# Antibody replacements against an ArsR family regulator

The target was an ArsR family transcriptional regulator, or possibly one domain of it.

Target sequence: MHRKIPLDNQKLFEKIGELSNISKFRIIELTQNKEISITLLAKKANLAFNKCSNYCSELENLNLVMKEKKGKNVFVKSKVNLGKLSSVLNTLSTRL

Starting antibody Fv: VH: QVQLVQSGAEVKKPGSSVKVSCKVSGGSISSNDINWVRQAPGQGLEWMGRIDPSNGDTNYAQKFQGRVTITADESTSTAYMELSSLRSEDTAVYYCARPDSWEPSEIWGQGTMVTVSS VL: DIQMTQSPSSLSASVGDRVTITCQASQDIGKRLNWYQHKPGKAPNLLISDADILGTGVPSRFSGSGSGTHFTFTISSLQPEDIATYYCQHVFYGLTWTFGQGTKLEIK

In silico complex, binder last:
């Protein structure tokens, strides 16, 4: 059984800050309900492998993605459901 | 190597329901989305919805909201799409599909013909 | 909410011709656009992902380009086996799909 710990405002703002990074947001989007290798993810996100790997580690530290090793390779899957955030995202994108 | 095998063709009456299965082999059903797409004769491709088999989260196209239910059973490695209140315009080939984790490619089922007629 | 409009709706060309199909999105979608080939009696086949990434096993005569609202799919030298309907497709937030209306390609 896993338990979701409530976030304080500081940690919430850190998570929001990570999602506002265009490349990190793209990583979250590309891994929506799909387990994808860092190699393929880097290609789709137009990132160098090491930069993609570092971004995935930063996202994992904030519990925004999960990583799984399968042999030598690492796979990434988002823990953020952008569908549940869509009304907030739409409001922010249309505010101006 | 992951494969998607769908249930066989069905003939249904208007007003009834159909449930098409999509069995995942050669990999975990939980790893990736299962998407459902149909094509009626003479029509284009229509996305119906998706499921995350690991937690049951779904999204449905607005056109099918209220009539479609997509589910997954991890114990049998099978996803299902059920379409209710069938009409003649629901006659179509129904496909399941999922992304590949390694390659820029997708894995598609062979298709299931559903015919709705009186 | 995002509409995908393809041009042309149908196209007739000769073997060896360069074929171009376009797709317009109603909003800026970045590179969140795929191209599919669909032949009767077969499952759809992903040709191009993320606007310009060639799918695995797809011949190099197929290509895609574009970003934002205007996208182009090209067959550099049309072959007889390329008779199909071609679809652009948008993926919204990595979750939901929207297909264009399709472009039917025939050989003269």
């Amino acid at each position: 059984m896993h338990r979701k710990i409530p976030l304080d405002n500081q940690k919430l703002f850190e998570k929001i800050g990570e999602l506002s990074n265009i490349s990190k947001f793209r990583i979250i989007e590309l891994t929506q309900n799909k387990e994808i290798s860092i190699t393929l993810l880097a290609k789709k996100a137009n990132l160098a492998f090491n930069k993609c790997s570092n971004y995935c580690s930063e996202l994992e530290n904030l519990n925004l993605v999960m990583k799984e090793k399968k042999g030598k390779n690492v796979f990434v899957k988002s823990k953020v459901n952008l569908g549940k955030l869509s009304s907030v995202l739409n409001t922010l994108s249309t505010r101006l | 190597q992951v494969q998607l095998v769908q249930s066989g063709a069905e003939v249904k009456k208007p007003g009834s329901s159909v449930k098409v299965s999509c069995k995942v082999s050669g990999g975990s059903i939980s790893s990736n989305d299962i998407n459902w797409v149909r094509q009626a004769p003479g029509q284009g491709l229509e996305w119906m919805g998706r499921i995350d088999p690991s937690n049951g989260d779904t999204n449905y196209a607005q056109k099918f909201q209220g009539r479609v239910t997509i589910t997954a059973d991890e114990s049998t490695s099978t996803a299902y799409m059920e379409l209710s209140s069938l009409r003649s315009e629901d006659t179509a080939v129904y496909y399941c599909a999922r992304p590949d984790s390694w390659e820029p490619s997708e894995i598609w089922g062979q298709g299931t013909m559903v015919t709705v007629s009186s | 909410d995002i509409q995908m409009t393809q041009s042309p709706s149908s196209l007739s060309a000769s073997v060896g011709d360069r074929v171009t199909i376009t797709c317009q999105a109603s909003q800026d979608i970045g590179k969140r656009l795929n191209w599919y080939q669909h032949k009767p009696g077969k499952a759809p086949n992903l040709l191009i992902s993320d606007a310009d990434i060639l799918g695995t096993g797809v011949p190099s005569r197929f290509s895609g380009s574009g970003s934002g609202t205007h996208f182009t799919f090209t067959i550099s030298s049309l072959q007889p086996e390329d008779i199909a309907t071609y679809y652009c497709q948008h993926v919204f937030y990595g979750l939901t799909w929207t297909f264009g209306q399709g472009t039917k390609l025939e050989i003269k």

The site on the target was rich in charged and polar residues, including Arg26, Glu29, Lys44 and Lys84 in helices, Lys77 in a strand, and Gln32 through Ser37 and Asn81 in loops. Target Leu40, Phe75 and Leu82 offered nonpolar surface.

All structures here were predicted, and the binding outcomes were computed from them rather than measured. Residues are numbered sequentially along each chain, not by an antibody scheme. Each mutant was compared with the parent, meaning the best design up to that point.

1. Heavy-chain S30L with light-chain D50Y was predicted to bind far more weakly. In the parent, heavy-chain Ser30 hydrogen-bonded through its backbone to target Lys77, while light-chain Asp50, in CDR-L2, formed salt bridges with target Arg26 and Lys44. The mutant could not be placed reliably. Losing the negative charge was a plausible cause, but the pair did not isolate it.

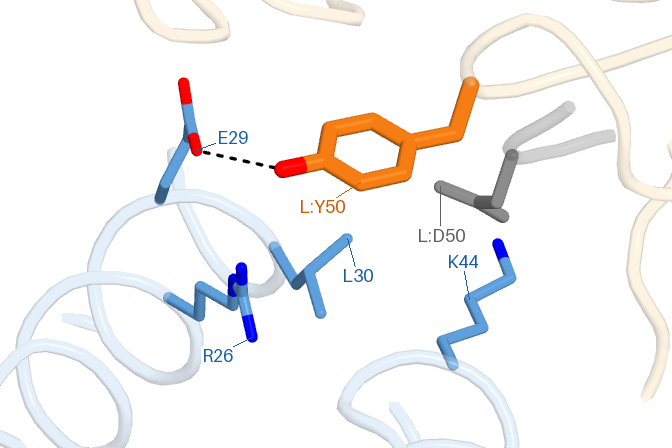
Light-chain D50Y is shown near target Arg26 and Lys44, with the old side chain gray, the new one orange and target residues blue. These views use one predicted model apiece and draw its polar contacts as dashes; the text goes by what most predictions agree on, which may be fewer bonds.

2. Combining heavy-chain N32D and light-chain Y93F was computed to be unfavorable. Heavy-chain Asp32, in CDR-H1, kept the hydrogen bond to the backbone of target Glu35 and added contact with Lys34. Light-chain Phe93, in CDR-L3, still lay against target Phe25, Leu82 and Ser86 but left Leu89. These small shifts did not clearly explain the result.

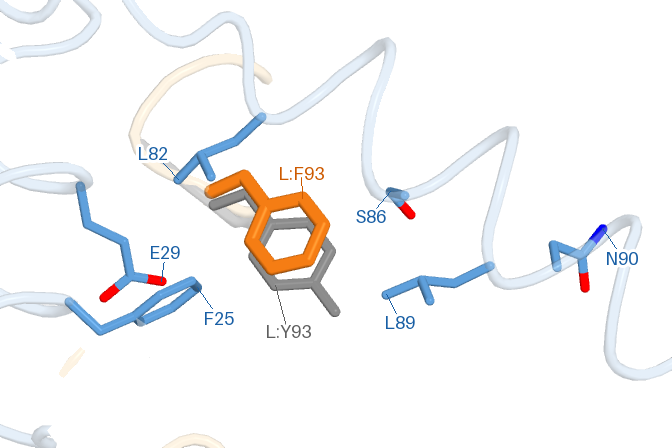
Light-chain Y93F is shown with target Phe25, Leu82, Ser86 and Leu89.

3. With light-chain R32Y, predicted binding was weaker. This CDR-L1 arginine had formed a salt bridge with target Glu29, although it sat near the like-charged Arg26. Tyrosine instead rested against target Arg26, and light-chain Leu95 gained contact with target Leu82. In this parent, the new packing apparently did not repay the lost bond to Glu29.

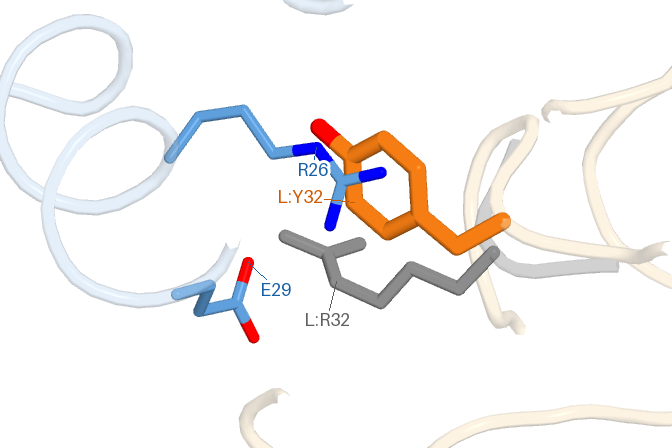
Light-chain R32Y is shown with target Arg26 and Glu29.

4. The mutant carrying heavy-chain D57A and S101F was much less likely to bind, by the model. Asp57, in CDR-H2, had hydrogen-bonded to target Asn81, and Ser101, in CDR-H3, to the backbone of target Glu35 and Ser37. No dependable complex emerged. Either the loss of polar side chains or the added ring could have been responsible.

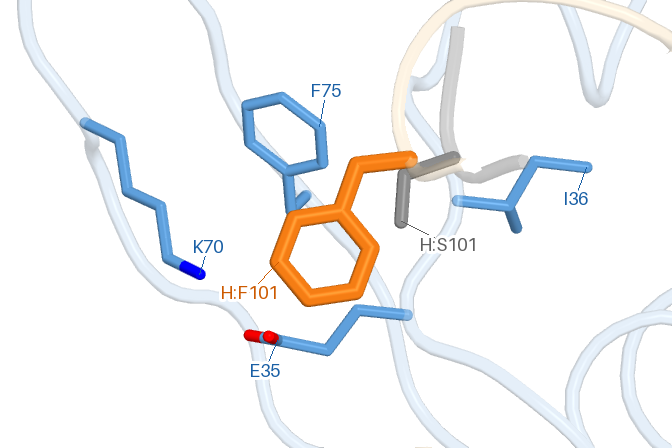
Heavy-chain S101F is shown with target Glu35, Ile36 and Phe75.

5. Heavy-chain D33Y plus light-chain R32W was computed to be strongly unfavorable. Heavy-chain Asp33 had shared a backbone hydrogen bond with target Asn33, and light-chain Arg32 had paired with target Glu29. Two charges gave way to bulky aromatics, but the resulting arrangement was too uncertain to interpret.

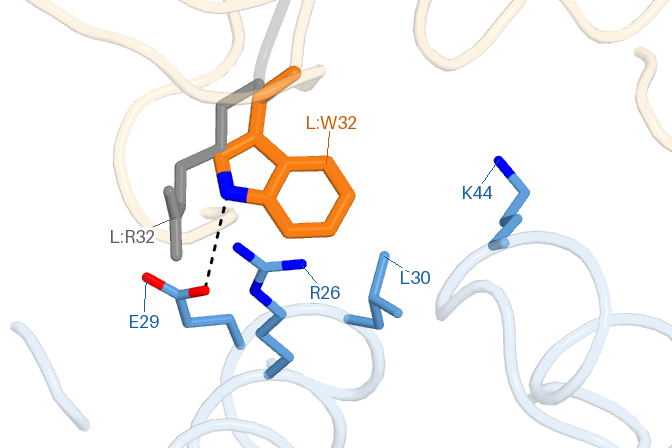
Light-chain R32W is shown with target Arg26, Glu29 and Leu30.

6. Predicted binding was far weaker after light-chain S49W. This framework serine had only grazed target Lys44, and the mutant had no trustworthy position on the target. Tryptophan may have crowded the neighboring salt bridges of light-chain Asp50.

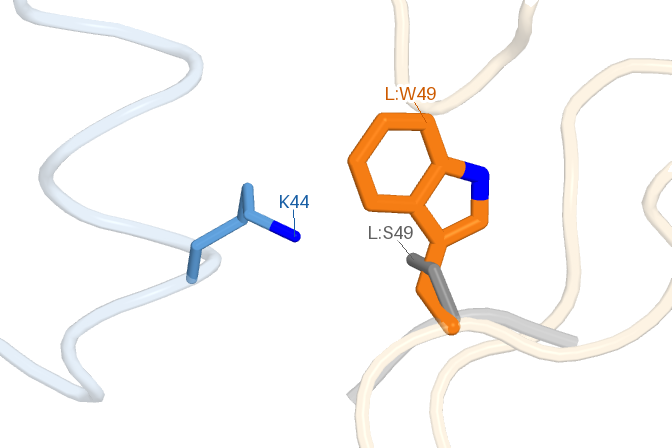
Light-chain S49W is shown with target Lys44.

7. Light-chain D50S alone was predicted to bind much more weakly. Serine could not reproduce the aspartate's salt bridges to target Arg26 and Lys44, and the model did not settle on a complex. Because serine added no bulk, lost charge was the likelier explanation, and one that also fitted mutant 1.

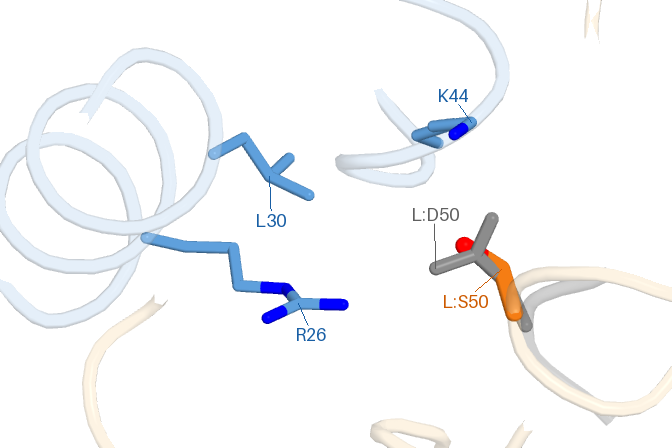
Light-chain D50S is shown with target Arg26, Leu30 and Lys44.

8. Heavy-chain D52S with heavy-chain S101T left predicted binding about the same. Ser52, in CDR-H2, stayed against target Asn33 without the salt bridge to Lys77. Heavy-chain Thr101 touched target Glu35 and Phe75 but lacked the serine's hydrogen bonds. The contacts did not explain why these losses cost so little, and the parent was retained.

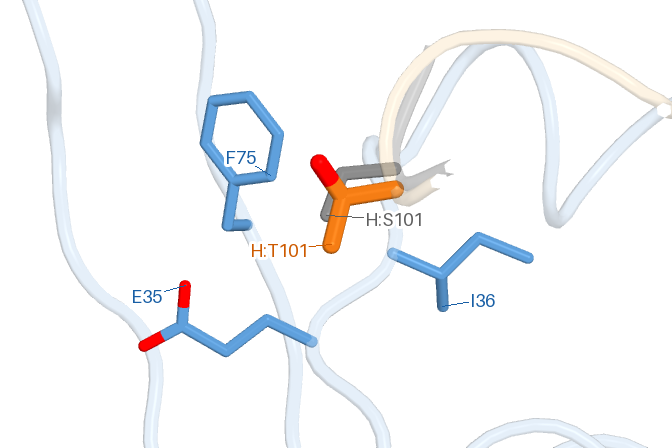
Heavy-chain S101T is shown with target Glu35, Ile36 and Phe75.

9. Heavy-chain S31Y and light-chain L95Q together were computed to be neutral. Heavy-chain Tyr31 kept the backbone hydrogen bond with target Glu35 but lost the side-chain one. Light-chain Gln95 exchanged packing against target Gln32 for hydrogen bonds to Asn81 and the Gly83 backbone. Gains and losses may have cancelled, and neither replacement was kept.

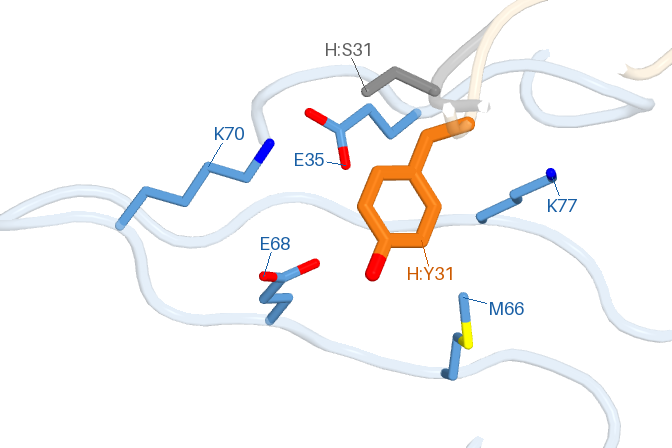
Heavy-chain S31Y is shown with target Glu35, Met66 and Lys77.

10. Light-chain Y93F by itself was about as likely to bind as the parent, by the model, and was not kept. The ring remained against target Phe25, Leu82 and Leu89 while losing Ser86, so the hydroxyl seemed dispensable. This pointed to heavy-chain N32D, alone or in combination, as the liability in mutant 2.

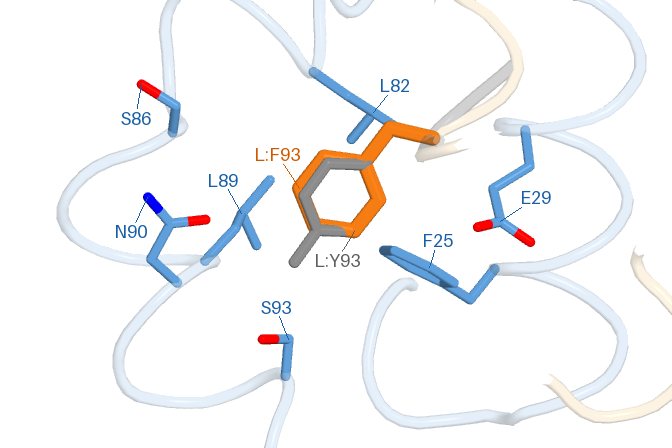
Light-chain Y93F is shown with target Phe25, Leu82, Ser86 and Leu89.

11. Predicted binding was essentially unchanged by heavy-chain P99E. Proline, in CDR-H3, had rested against target Lys34, and glutamate preserved that contact while adding a salt bridge. The cost of stripping water from the charges, or of losing proline's rigidity, may have offset the gain. Proline stayed.

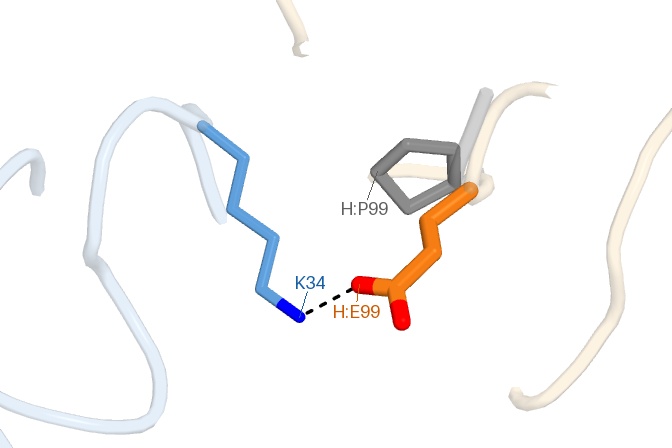
Heavy-chain P99E is shown with target Lys34.

12. Light-chain G94L made the antibody far less likely to bind, by the model. This CDR-L3 glycine had only brushed target Glu29, Gln32 and Lys34. The mutant's placement was unreliable, but a branched nonpolar side chain plausibly suited those polar surroundings poorly.

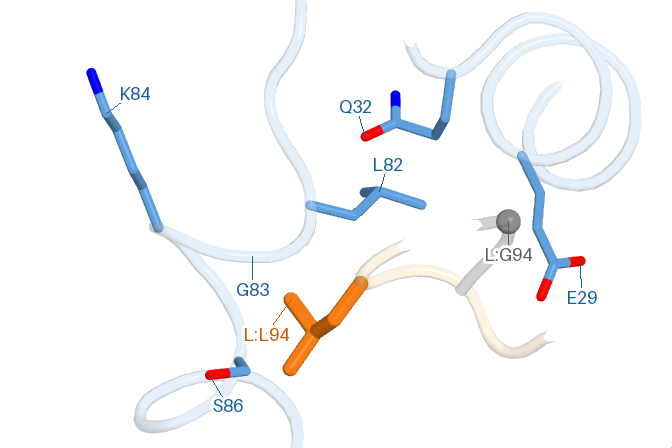
Light-chain G94L is overlaid on the parent's pose near target Glu29, Gln32 and Leu82.

13. Heavy-chain P99R was predicted to bind more weakly. Proline's packing against target Lys34 gave way to a close approach of two positive charges, and light-chain Tyr93 lost contact with target Leu89. Repulsion probably contributed, given that glutamate had been tolerated here.

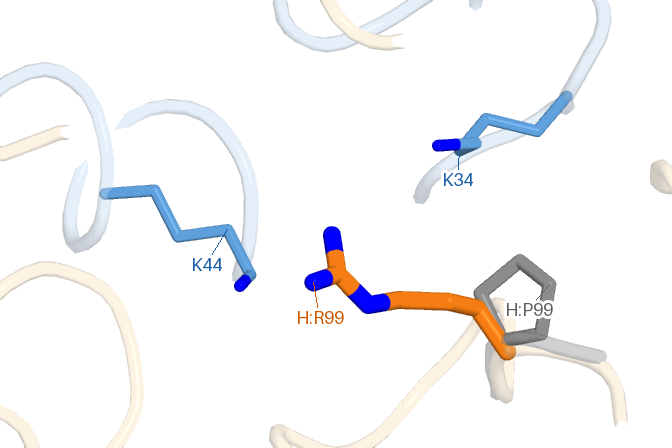
Heavy-chain P99R is shown with target Lys34 and Lys44.

14. Heavy-chain W102D was predicted to bind more tightly. The CDR-H3 tryptophan had lain against target Asn73 and Phe75. Aspartate still touched Phe75 and hydrogen-bonded to target Ser37 and Asn73, suggesting that a small acceptor matched this partly polar patch better than a large ring. This mutant became the parent.

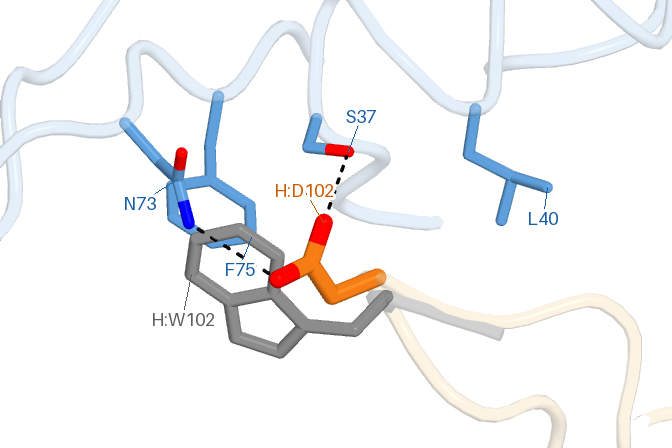
Heavy-chain W102D is shown with target Ser37, Asn73 and Phe75.

15. Light-chain G94N with light-chain T96E was computed to be favorable. Where glycine had made little contact, Asn94 met target Glu29 and hydrogen-bonded to Asn33 and the Leu30 backbone, bonds that a leucine side chain could not offer. Light-chain position 96 had no steady target contact before or after, and several heavy-chain contacts shifted. Asn94 offered the more visible explanation, but its effect was not isolated. Both replacements were carried forward.

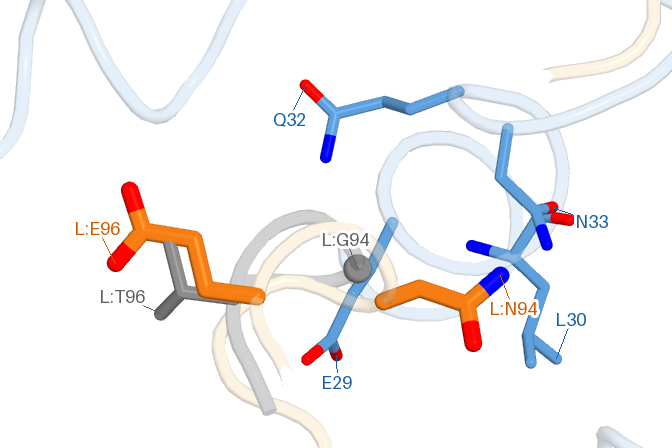
Light-chain G94N and T96E are shown with target Glu29, Leu30 and Asn33.

16. For heavy-chain S101Y plus light-chain L95R, predicted binding was much weaker. Heavy-chain Ser101 had bonded to the backbone of target Glu35 and Ser37, and light-chain Leu95 had touched target Gln32. No credible complex was obtained. The ring at heavy-chain position 101 echoed mutant 4, though adding arginine near a lysine-rich surface was also suspect.

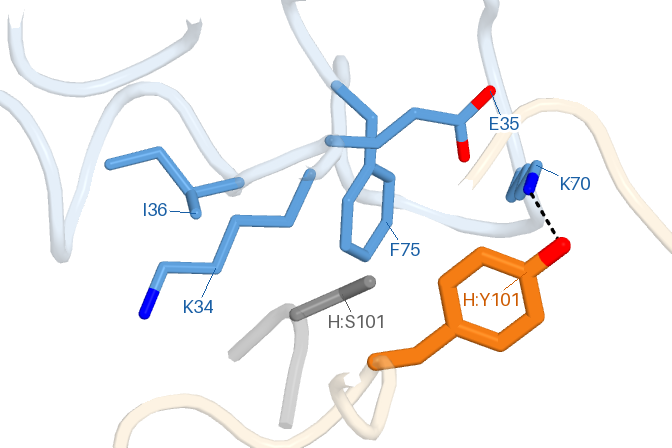
Heavy-chain S101Y is shown with target Lys34, Glu35 and Phe75.

17. Light-chain R32Y, made on the current parent, gave stronger predicted binding. Tyrosine hydrogen-bonded to both target Arg26 and Glu29, replacing a salt bridge that had come with a like-charge encounter. Heavy-chain Thr58, Asn59 and Ser101 gained hydrogen bonds to target Lys84, Asn81 and Lys34, respectively, while some other CDR-H3 contacts lapsed. The contrast with mutant 3 suggested that the intervening replacements had changed how tyrosine could sit. This mutant became the parent.

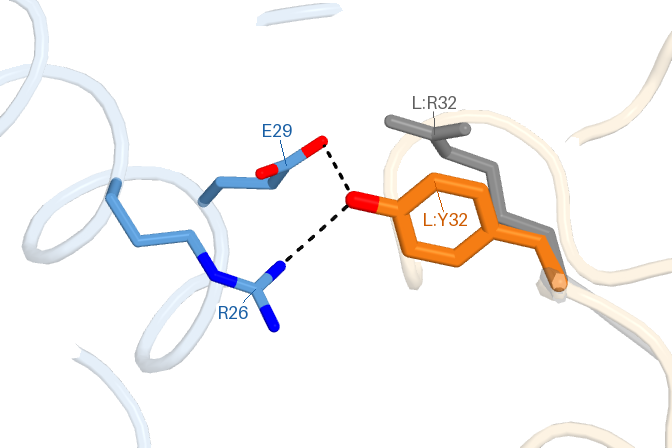
Light-chain R32Y is shown near target Arg26 and Glu29, with the earlier antibody overlaid on the mutant's pose.

18. Heavy-chain P99D was computed to be highly unfavorable. Proline had still contacted target Lys34, whereas the mutant could not be positioned with confidence. Charge alone did not explain this, since glutamate had been tolerated in the starting design. Aspartate's shorter reach or the changed parent may have mattered.

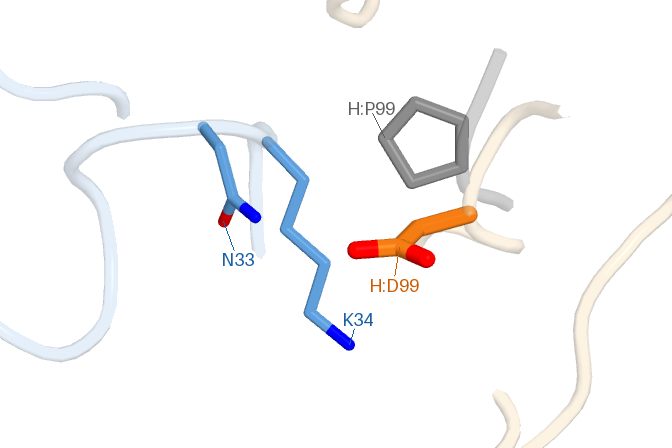
Heavy-chain P99D is shown with target Asn33 and Lys34.

The best design was mutant 17, carrying heavy-chain W102D and light-chain R32Y, G94N and T96E. It was predicted to bind far more tightly than the starting antibody, and its interface was modelled with confidence.

Final antibody Fv: VH: QVQLVQSGAEVKKPGSSVKVSCKVSGGSISSNDINWVRQAPGQGLEWMGRIDPSNGDTNYAQKFQGRVTITADESTSTAYMELSSLRSEDTAVYYCARPDSDEPSEIWGQGTMVTVSS VL: DIQMTQSPSSLSASVGDRVTITCQASQDIGKYLNWYQHKPGKAPNLLISDADILGTGVPSRFSGSGSGTHFTFTISSLQPEDIATYYCQHVFYNLEWTFGQGTKLEIK

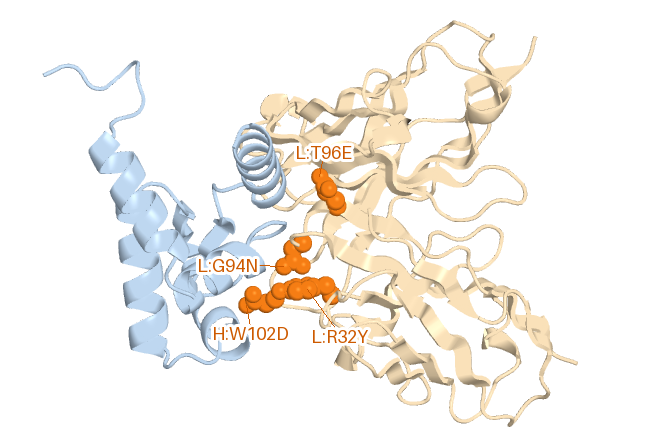
The final complex is shown with the target pale blue, the antibody pale orange and the side chains that differ from the start as orange spheres.

Against this target, the predictions favored well-placed polar groups over added bulk. Heavy-chain residues 31 to 33 and 99 to 103 held the target loop from Asn33 to Ser37, largely through backbone hydrogen bonds. There the model preferred aspartate to tryptophan at heavy-chain 102, and accepted serine or threonine at 101 and proline or glutamate at 99. Heavy-chain Asp52 and Asp57 paired with target Lys77 and Lys84, although the first bridge appeared dispensable.

On the light chain, the predictions favored aspartate at 50 facing target Lys44, asparagine at 94 together with glutamate at 96, and tyrosine at 32 once the other retained replacements were present. Either tyrosine or phenylalanine served at 93, against target Leu82.

They disfavored removing the charge at light-chain 50, tryptophan at light-chain 49, leucine at light-chain 94, and arginine or aspartate at heavy-chain 99. Aromatic rings at heavy-chain 101 also looked risky, though they were tested only alongside other replacements.